# Side chains at the interface: a minibinder for an AAA domain protein

A phenylalanine sits on one helix of the target, an AAA domain protein, and the starting 88-residue minibinder lays a helix of its own across the ring. Every structure and binding effect here is inferred by computation, not observed.

Target: MAAETIAIVGESGTGKSTSLRNLNPETTFIISTTGKPLPFRAWKKKYIPIKIEGKNVSGNYYVSSKWDQILKILQIIDKMMPHIKQVIIDDFQYVLSYEFVDRATEVGYTKFSELAQHAMEILRYSEKMREDCKMIFLTHSENVGDNVNPKYVIKTVGKLLSEKVTLEGLFTYIFFTKVNEGDSGRMEYKLITNNDGSCVAKTSLGMFEDLEIDNDLDEIIKVIDAYNEGE

Starting binder: DLIKFLKKVRKKRPNESPDWFEYADDLISELEEDEEEEKRYLKIIKRNKNYDKELDREIDKLLKKELKETGDKEFTRQYKKWNKYKKY

Predicted complex (target, then binder):
Amino acid sequence: MAAETIAIVGESGTGKSTSLRNLNPETTFIISTTGKPLPFRAWKKKYIPIKIEGKNVSGNYYVSSKWDQILKILQIIDKMMPHIKQVIIDDFQYVLSYEFVDRATEVGYTKFSELAQHAMEILRYSEKMREDCKMIFLTHSENVGDNVNPKYVIKTVGKLLSEKVTLEGLFTYIFFTKVNEGDSGRMEYKLITNNDGSCVAKTSLGMFEDLEIDNDLDEIIKVIDAYNEGE
Amino acid sequence: DLIKFLKKVRKKRPNESPDWFEYADDLISELEEDEEEEKRYLKIIKRNKNYDKELDREIDKLLKKELKETGDKEFTRQYKKWNKYKKY
Repeated sequence: MAAETIAIVGESGTGKSTSLRNLNPETTFIISTTGKPLPFRAWKKKYIPIKIEGKNVSGNYYVSSKWDQILKILQIIDKMMPHIKQVIIDDFQYVLSYEFVDRATEVGYTKFSELAQHAMEILRYSEKMREDCKMIFLTHSENVGDNVNPKYVIKTVGKLLSEKVTLEGLFTYIFFTKVNEGDSGRMEYKLITNNDGSCVAKTSLGMFEDLEIDNDLDEIIKVIDAYNEGE
Repeated sequence: DLIKFLKKVRKKRPNESPDWFEYADDLISELEEDEEEEKRYLKIIKRNKNYDKELDREIDKLLKKELKETGDKEFTRQYKKWNKYKKY
């Protein structure tokens, strides 16, 4: 059985990493591609860098945008950290863009297809991951429509892989960020749960009653688990 | 300057695929529109050049030990496959 995958898709500053704030650190592992501080109180006390002491693995936080290092960490989580129930990659876009930049001076046509292969190994790790561990990808959106009729899709990974794989088909659930101005003039950060004509969000039939929900991944996971149990 | 670097490489590589040029142009445009994004990429590049080699070695040791102790042939095959593809 394959692990469920979740994509949280949006532009920078739209609240992707804030969605992580209520997850239980004891069951959550965050792989940060940027090393940017997480946007919630006391995050350094909740997410401790991975530490290896002989056969013992501790911690729940790792920083890398290198595809092969990320795969090794996924293997450690999969095989040696059965207490981890959610793995977060925040933000997946930088895996592709970093390797593109790092290899920009290489001569030859195969480097671009290799980037796609490396990204696919990470995306498809859910096919190998133990089924009790969800894999969550925070990544960027792209508008393939226009300013009047926008159409948001998953950025860059889709273009690189679109000739080989329908990227939206790789994820069990896809949420897009949305920022609204609230009644007080403060910004409200929401997630879109299904295709509203402007993005390719997708969830199961009847899983969410509302098109817009609070930007809270912990609540989303509870809804998903309840749905799967028949609630 | 990451933008100048990318533009220079783009100019010097006229025979890349159309998809490569599109990706390059999109990235350059993104960086031109957002100074914080360019700074973020520069930090990522620096961190990856200076990654924790001791931790990476410990990770490899742990995985190799796990492979050996479990005798999991599929896990071993996957690990070797990924090392074969590493080119950077």

That phenylalanine is F100. Residues written this way are the target's unless marked otherwise; positions, swaps and numbered helices are the binder's. Each variant is made from, and compared with, the best design so far.

## R to N at position 13, W to Y at 20, E to H at 66

Do these swaps improve binding?

Prediction: No, they are roughly neutral. Tyrosine in helix 2 covers F100, K111 and F112 as tryptophan did, suggesting that a smaller ring suffices. Loop position 13 sheds a like-charge encounter with K111, and histidine in helix 4 adds K79 to its M80 contact. None is kept.

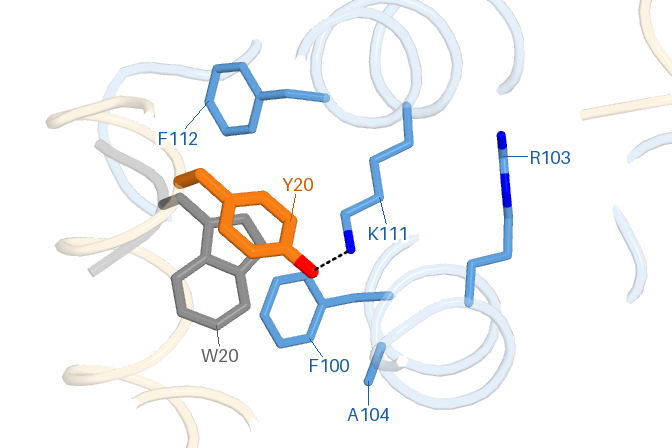
W to Y at position 20 near F100, K111 and F112, with the old side chain gray, the new one orange and target residues blue. The close-ups each come from a single predicted structure, whose polar contacts are dashed; the text counts only contacts that most of the models share.

## D to E at position 26, L to F at 63, K to R at 81

Do these swaps leave binding intact?

Prediction: No, they impair it. Position 26 in helix 2 trades a salt bridge with K159 for an approach to the like-charged E142. Phenylalanine still meets K72, Q75 and I76, and arginine still pairs with E121. Repulsion or extra bulk could be responsible.

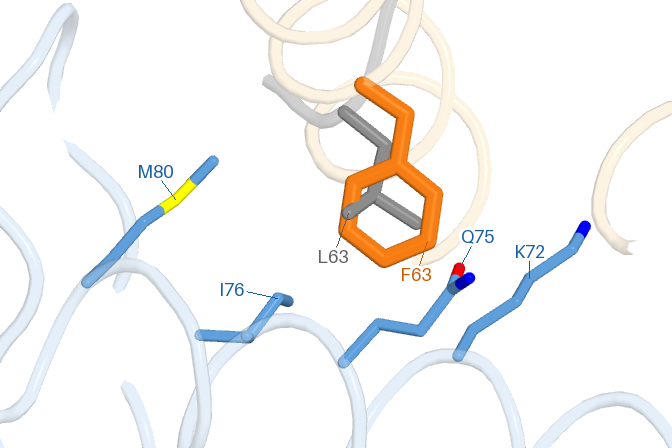
L to F at position 63, beside K72, Q75 and I76.

## R to N at position 13, N to K at 15, D to E at 19

Do these swaps leave binding unchanged?

Prediction: Yes, essentially. Asparagine hydrogen-bonds to the A104 backbone, and lysine keeps the loop against Y109. Glutamate stays on F112 but nears the acidic E163, so gains and costs may cancel. The starting design stays.

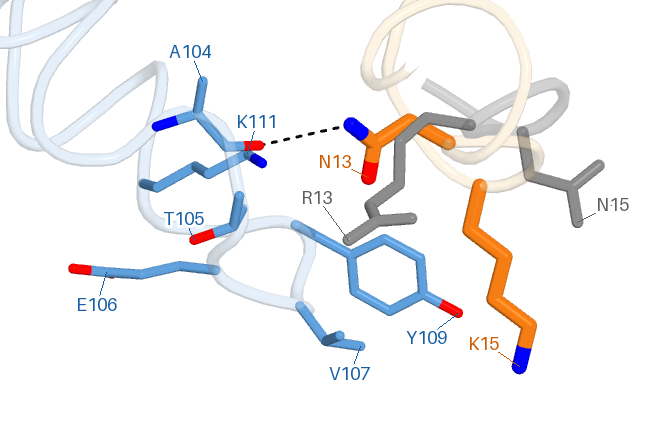
R to N at position 13 and N to K at 15, near A104, Y109 and K111.

## S to D at position 17, L to A at 62, Y to H at 88

Would you expect these swaps to loosen the binder's hold?

Prediction: No, the hold is about the same. Alanine in helix 4 keeps I52 and M80 but loses K55. The terminal histidine gives up tyrosine's contacts with W67, E99 and R103, which therefore look dispensable. Position 17 only grazes the target either way.

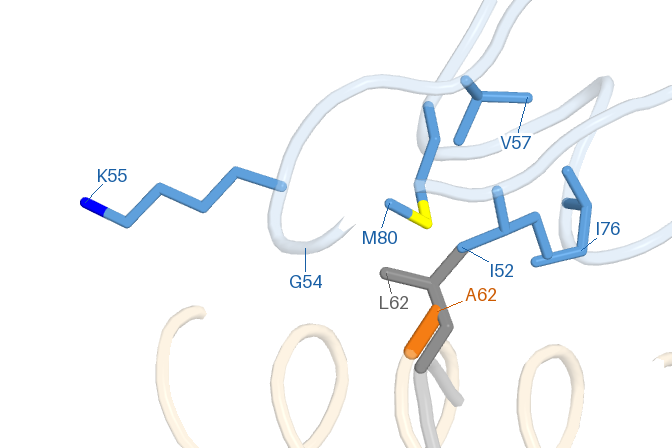
L to A at position 62, near I52, K55 and M80.

## R to E at position 40, E to L at 66

How would you rate these swaps for binding?

Prediction: Neutral, most likely. Glutamate in helix 3 rests against K36, removing a like-charge pairing but losing arginine's contacts with T34 and Y94, perhaps an even trade. Leucine touches K79 and M80.

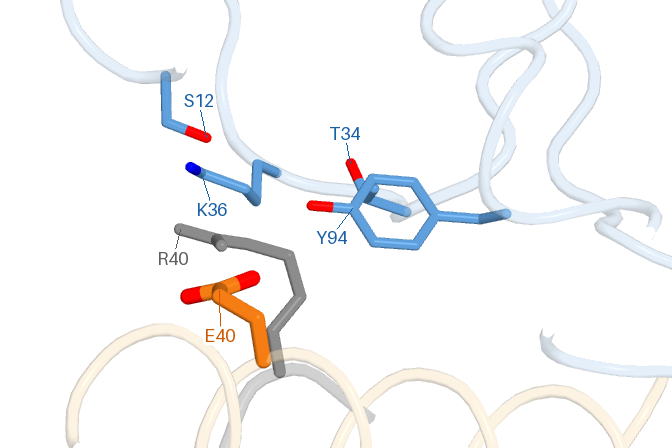
R to E at position 40, among T34, K36 and Y94.

## N to L at position 15, I to R at 44, Y to I at 79

Do these swaps improve binding?

Prediction: No, they make it far worse. Isoleucine at position 44 in helix 3 nestles against T34, Y94 and Y98; arginine loses Y94 and hydrogen-bonds to the T33 backbone. A charge in this aromatic patch is the likeliest cost, though untested alone. Position 15 still reaches Y109, and position 79 had little contact to lose.

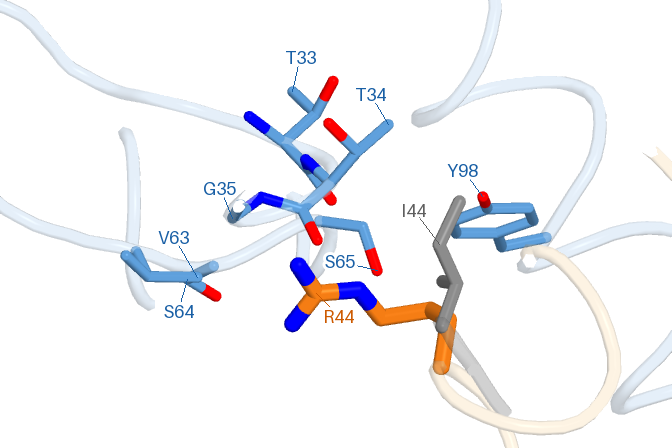
I to R at position 44, near T33, T34 and Y98.

## N to D at position 15, K to S at 86

Do these swaps leave binding intact?

Prediction: Yes, essentially untouched. Aspartate lets go of Y109, suggesting that this loop contact matters little. Serine in helix 5 stays against D68 and removes a positive charge near K72, with no overall gain.

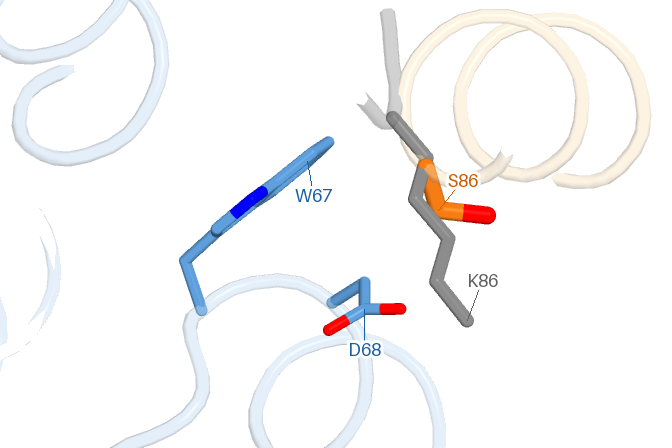
K to S at position 86, beside W67 and D68.

## R to E at position 40, W to Y at 82

Do these swaps leave binding unchanged?

Prediction: Yes, more or less. Tyrosine in helix 5 retains L71 and Q75 but loses tryptophan's contacts with W67, E121 and Y125. Glutamate again meets K36. The contacts don't explain why so much lost packing costs so little.

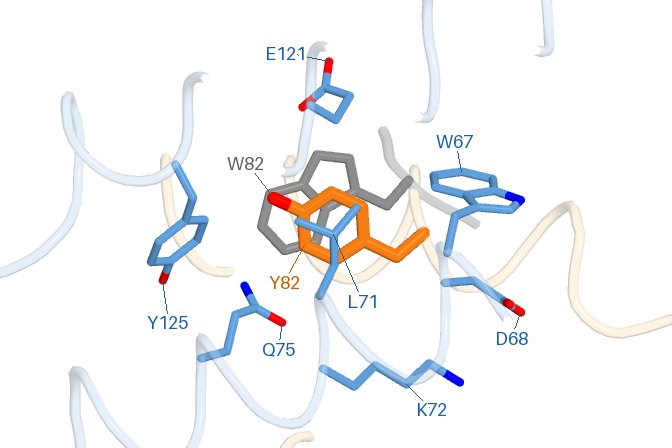
W to Y at position 82, near W67, L71, Q75, E121 and Y125.

## R to Y at position 13, Y to I at 23, E to A at 66

Would you expect these swaps to loosen the binder's hold?

Prediction: Yes, it loosens greatly. Isoleucine in helix 2 keeps F100 and F112 and adds V157 and G158, but cannot make tyrosine's hydrogen bond to the S97 backbone. The new loop tyrosine reaches T105 and V107, while the salt bridge from position 16 to K111 disappears. Alanine hardly reaches M80. No single cause stands out.

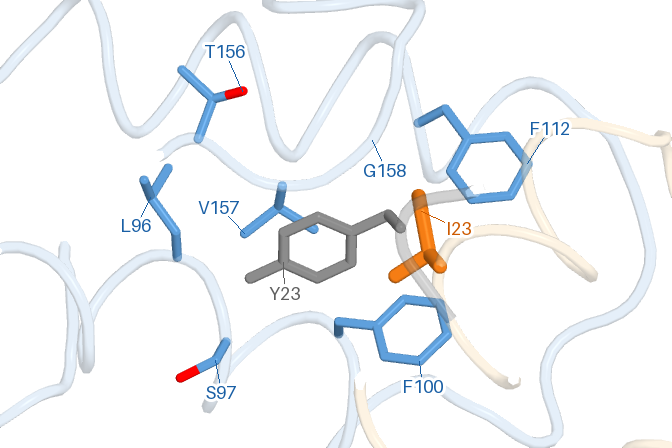
Y to I at position 23, near S97, F100, F112 and V157.

## Y to L at position 41, Y to H at 85

How would you rate these swaps for binding?

Prediction: Beneficial, most likely. Leucine in helix 3 lies against S97, giving up tyrosine's hydrogen bond to it and its contact with Y94. Histidine in helix 5 keeps W67 and adds D68. Smaller side chains may seat these helices better, though neither swap is tested alone. This becomes the best design so far.

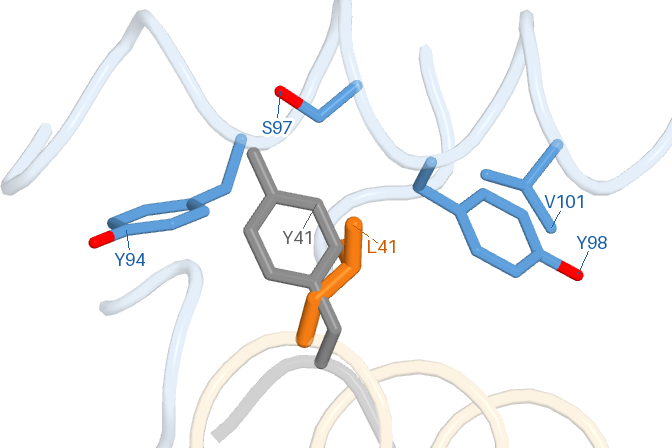
Y to L at position 41, near Y94, S97 and Y98.

## D to I at position 56, I to K at 59, E to D at 66

Do these swaps improve binding?

Prediction: No, they make it far worse. All lie in helix 4. Lysine brings a charge among I52, I73 and I76, where isoleucine suits the greasy surroundings, and loses Y62 and K72. Position 56 forfeits its K72 salt bridge, and aspartate scarcely reaches M80. Earlier variants tolerate losing that bridge, so suspicion falls mainly on the lysine.

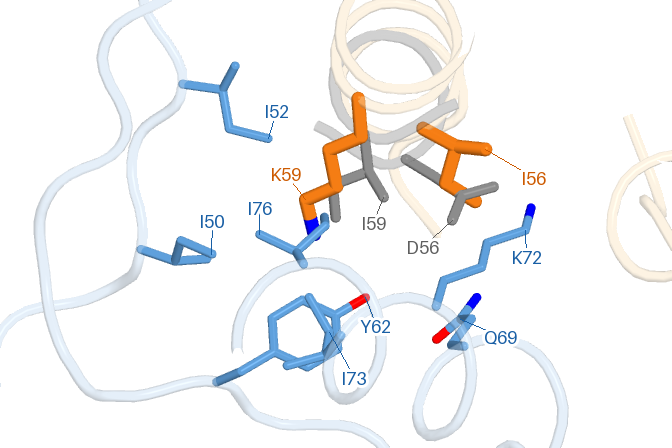
I to K at position 59 and D to I at 56, near I52, K72, I73 and I76.

## N to F at position 48, W to D at 82

Do these swaps leave binding intact?

Prediction: No, they impair it severely. Phenylalanine in helix 3 still touches K66 and Y98 but loses the S65 hydrogen bond and may crowd the spot. Short, acidic aspartate abandons tryptophan's whole patch, including W67, L71 and Y125. Either swap could be costly.

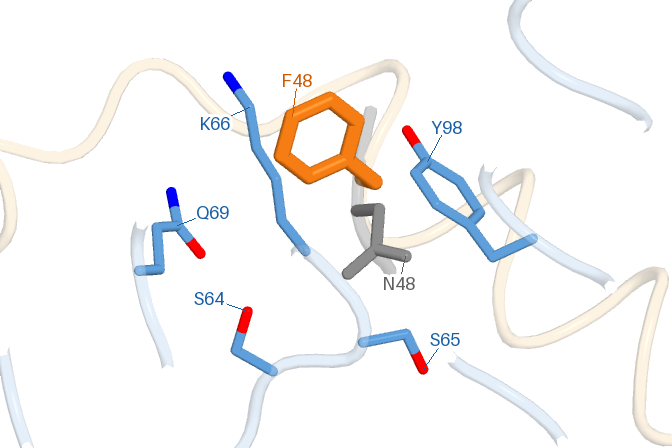
N to F at position 48, near S65, K66 and Y98.

## F to Y at position 75, W to R at 82, N to F at 83

Do these swaps leave binding unchanged?

Prediction: Yes, roughly. In helix 5, arginine gives up most of tryptophan's packing and nears K128, but forms a salt bridge with E121. Phenylalanine next door covers D68, L71 and K72, perhaps compensating, and tyrosine hydrogen-bonds to Q75. None is kept.

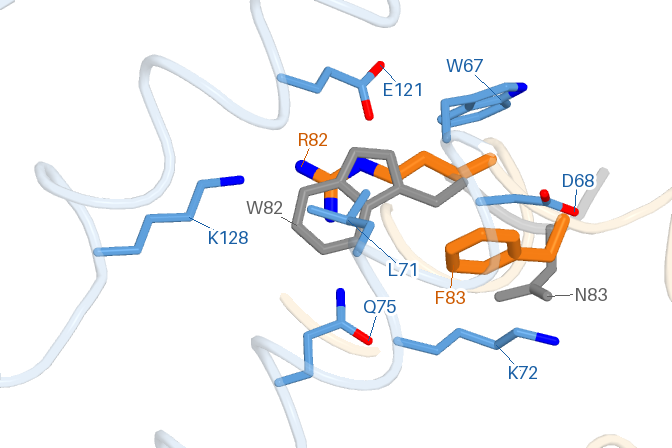
W to R at position 82 and N to F at 83, near L71, K72 and E121.

## V to I at position 9, L to I at 62, Y to Q at 88

Would you expect these swaps to loosen the binder's hold?

Prediction: No, the hold is much the same. The isoleucines preserve the nonpolar packing, on A104 from helix 1 and on I52, K55 and M80 from helix 4, where V57 joins in. Glutamine drops the terminal contact with R103.

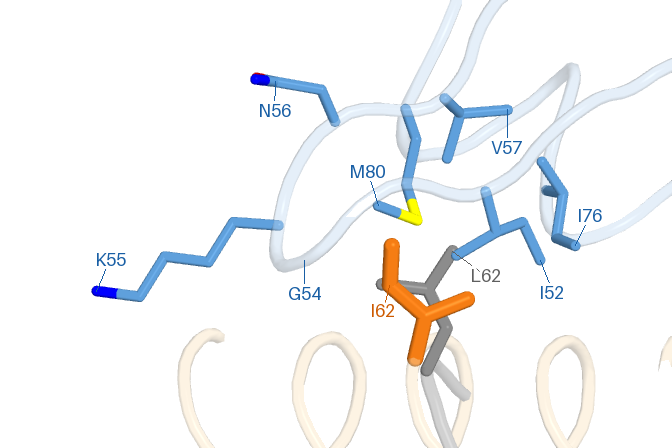
L to I at position 62, near I52, K55, V57 and M80.

## F to L at position 5, I to P at 45, E to Y at 58

How would you rate these swaps for binding?

Prediction: Very harmful, most likely. Proline lacks the backbone NH a helix needs and may distort helix 3. Isoleucine's packing on Y98 and V101 gives way to backbone hydrogen bonds, and nearby position 48 loses S65 and K66. Leucine also lets go of A104 and T105, a second possible cost. Position 58 stays on I52.

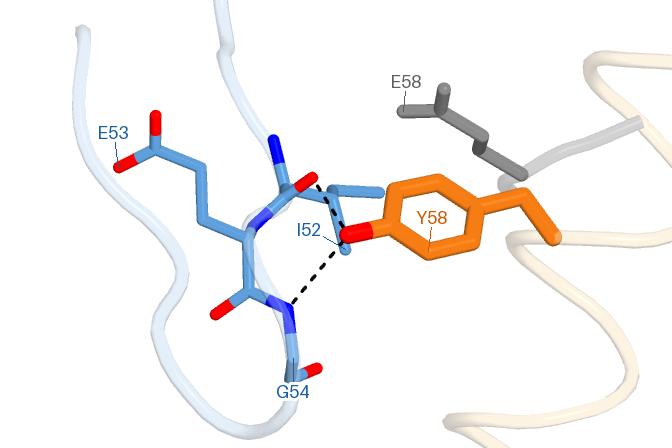
E to Y at position 58, beside I52, E53 and G54.

## N to A at position 48, E to Q at 58, K to Y at 81

Do these swaps improve binding?

Prediction: Yes. Alanine keeps only Y98, losing S65 and K66, but it is small and favors helices, which may suit a spot where phenylalanine fared badly. Glutamine stays on I52 without a charge. Tyrosine in helix 5 trades the E121 salt bridge for a hydrogen bond to Q117. Credit cannot be divided, and all three carry forward.

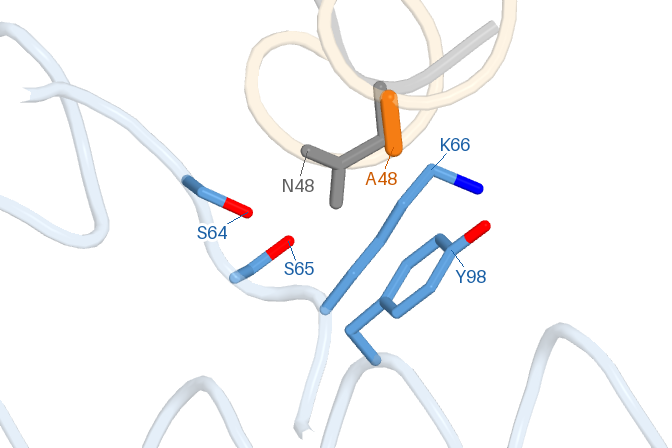
N to A at position 48, near S65, K66 and Y98.

## E to N at position 16, Y to A at 23

Do these swaps leave binding intact?

Prediction: Yes, essentially untouched. Asparagine replaces the K111 salt bridge with a hydrogen bond. Alanine still touches F100 and F112 and adds V157, so losing the ring alone seems not to explain the earlier isoleucine variant. Neither swap is kept.

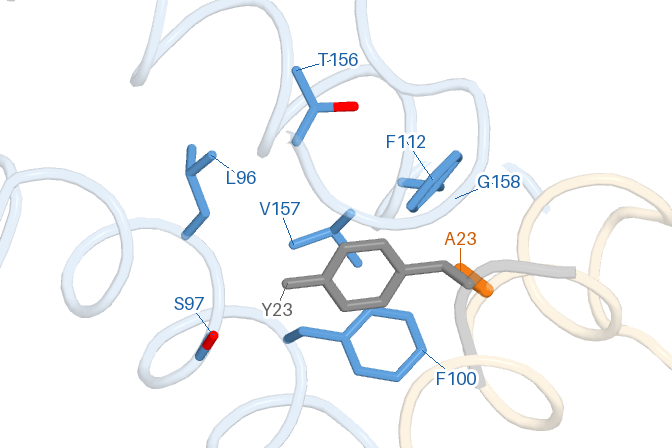
Y to A at position 23, near F100, F112 and V157.

## E to K at position 30, D to N at 60, Y to E at 88

Do these swaps leave binding unchanged?

Prediction: No, binding goes down. Position 30 in helix 2 switches its salt bridge from K155 to E11. Asparagine reduces the K72 salt bridge to a hydrogen bond. The terminal glutamate loses K66 and D68; since histidine and glutamine were tolerated there, altered charges seem a likelier cause than the missing ring.

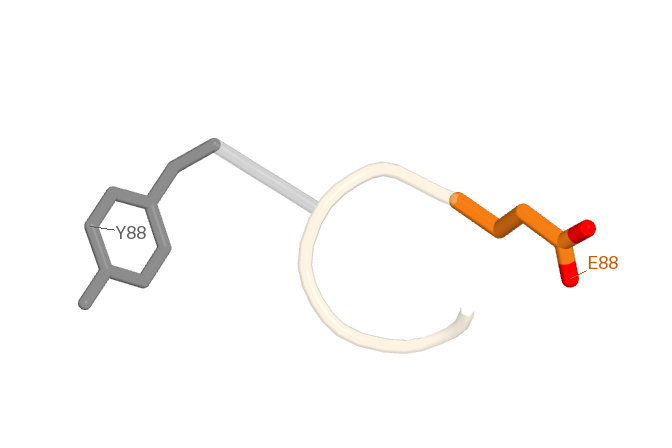
Y to E at position 88, with the old binder laid onto the new pose and no target residue close enough to draw.

## What this target wants from a binder

The overall best design carries Y to L at position 41, N to A at 48, E to Q at 58, K to Y at 81 and Y to H at 85. It is predicted to bind far better than the start, with a confidently modelled interface.

Final binder: DLIKFLKKVRKKRPNESPDWFEYADDLISELEEDEEEEKRLLKIIKRAKNYDKELDRQIDKLLKKELKETGDKEFTRQYKYWNKHKKY

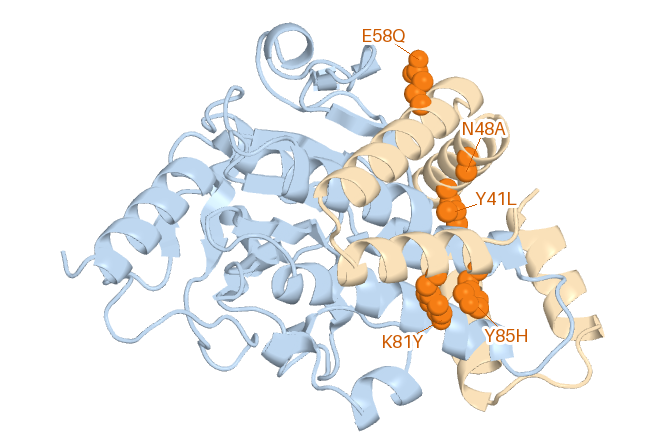
The final complex, with the target pale blue, the binder pale orange and side chains that differ from the start as orange spheres.

Because swaps come in groups, each lesson is an inference. The predictions favor nonpolar side chains at positions 44 and 45 against Y98, and at 59 and 63 against I76 and its neighbors. F100 and F112 accept either tryptophan or tyrosine at position 20. They also favor leucine at 41 and alanine at 48, alongside glutamine at 58, tyrosine at 81 and histidine at 85.

Position 82 appears to need a large side chain that reaches L71 or E121. Keeping phenylalanine at 5, acids at 30 and 60, and enough length at 66 to reach M80 looks prudent, while 15 and 62 are forgiving. The predictions disfavor positive charge at 44 or 59, proline in helix 3, and a bulky ring at 48 combined with aspartate at 82.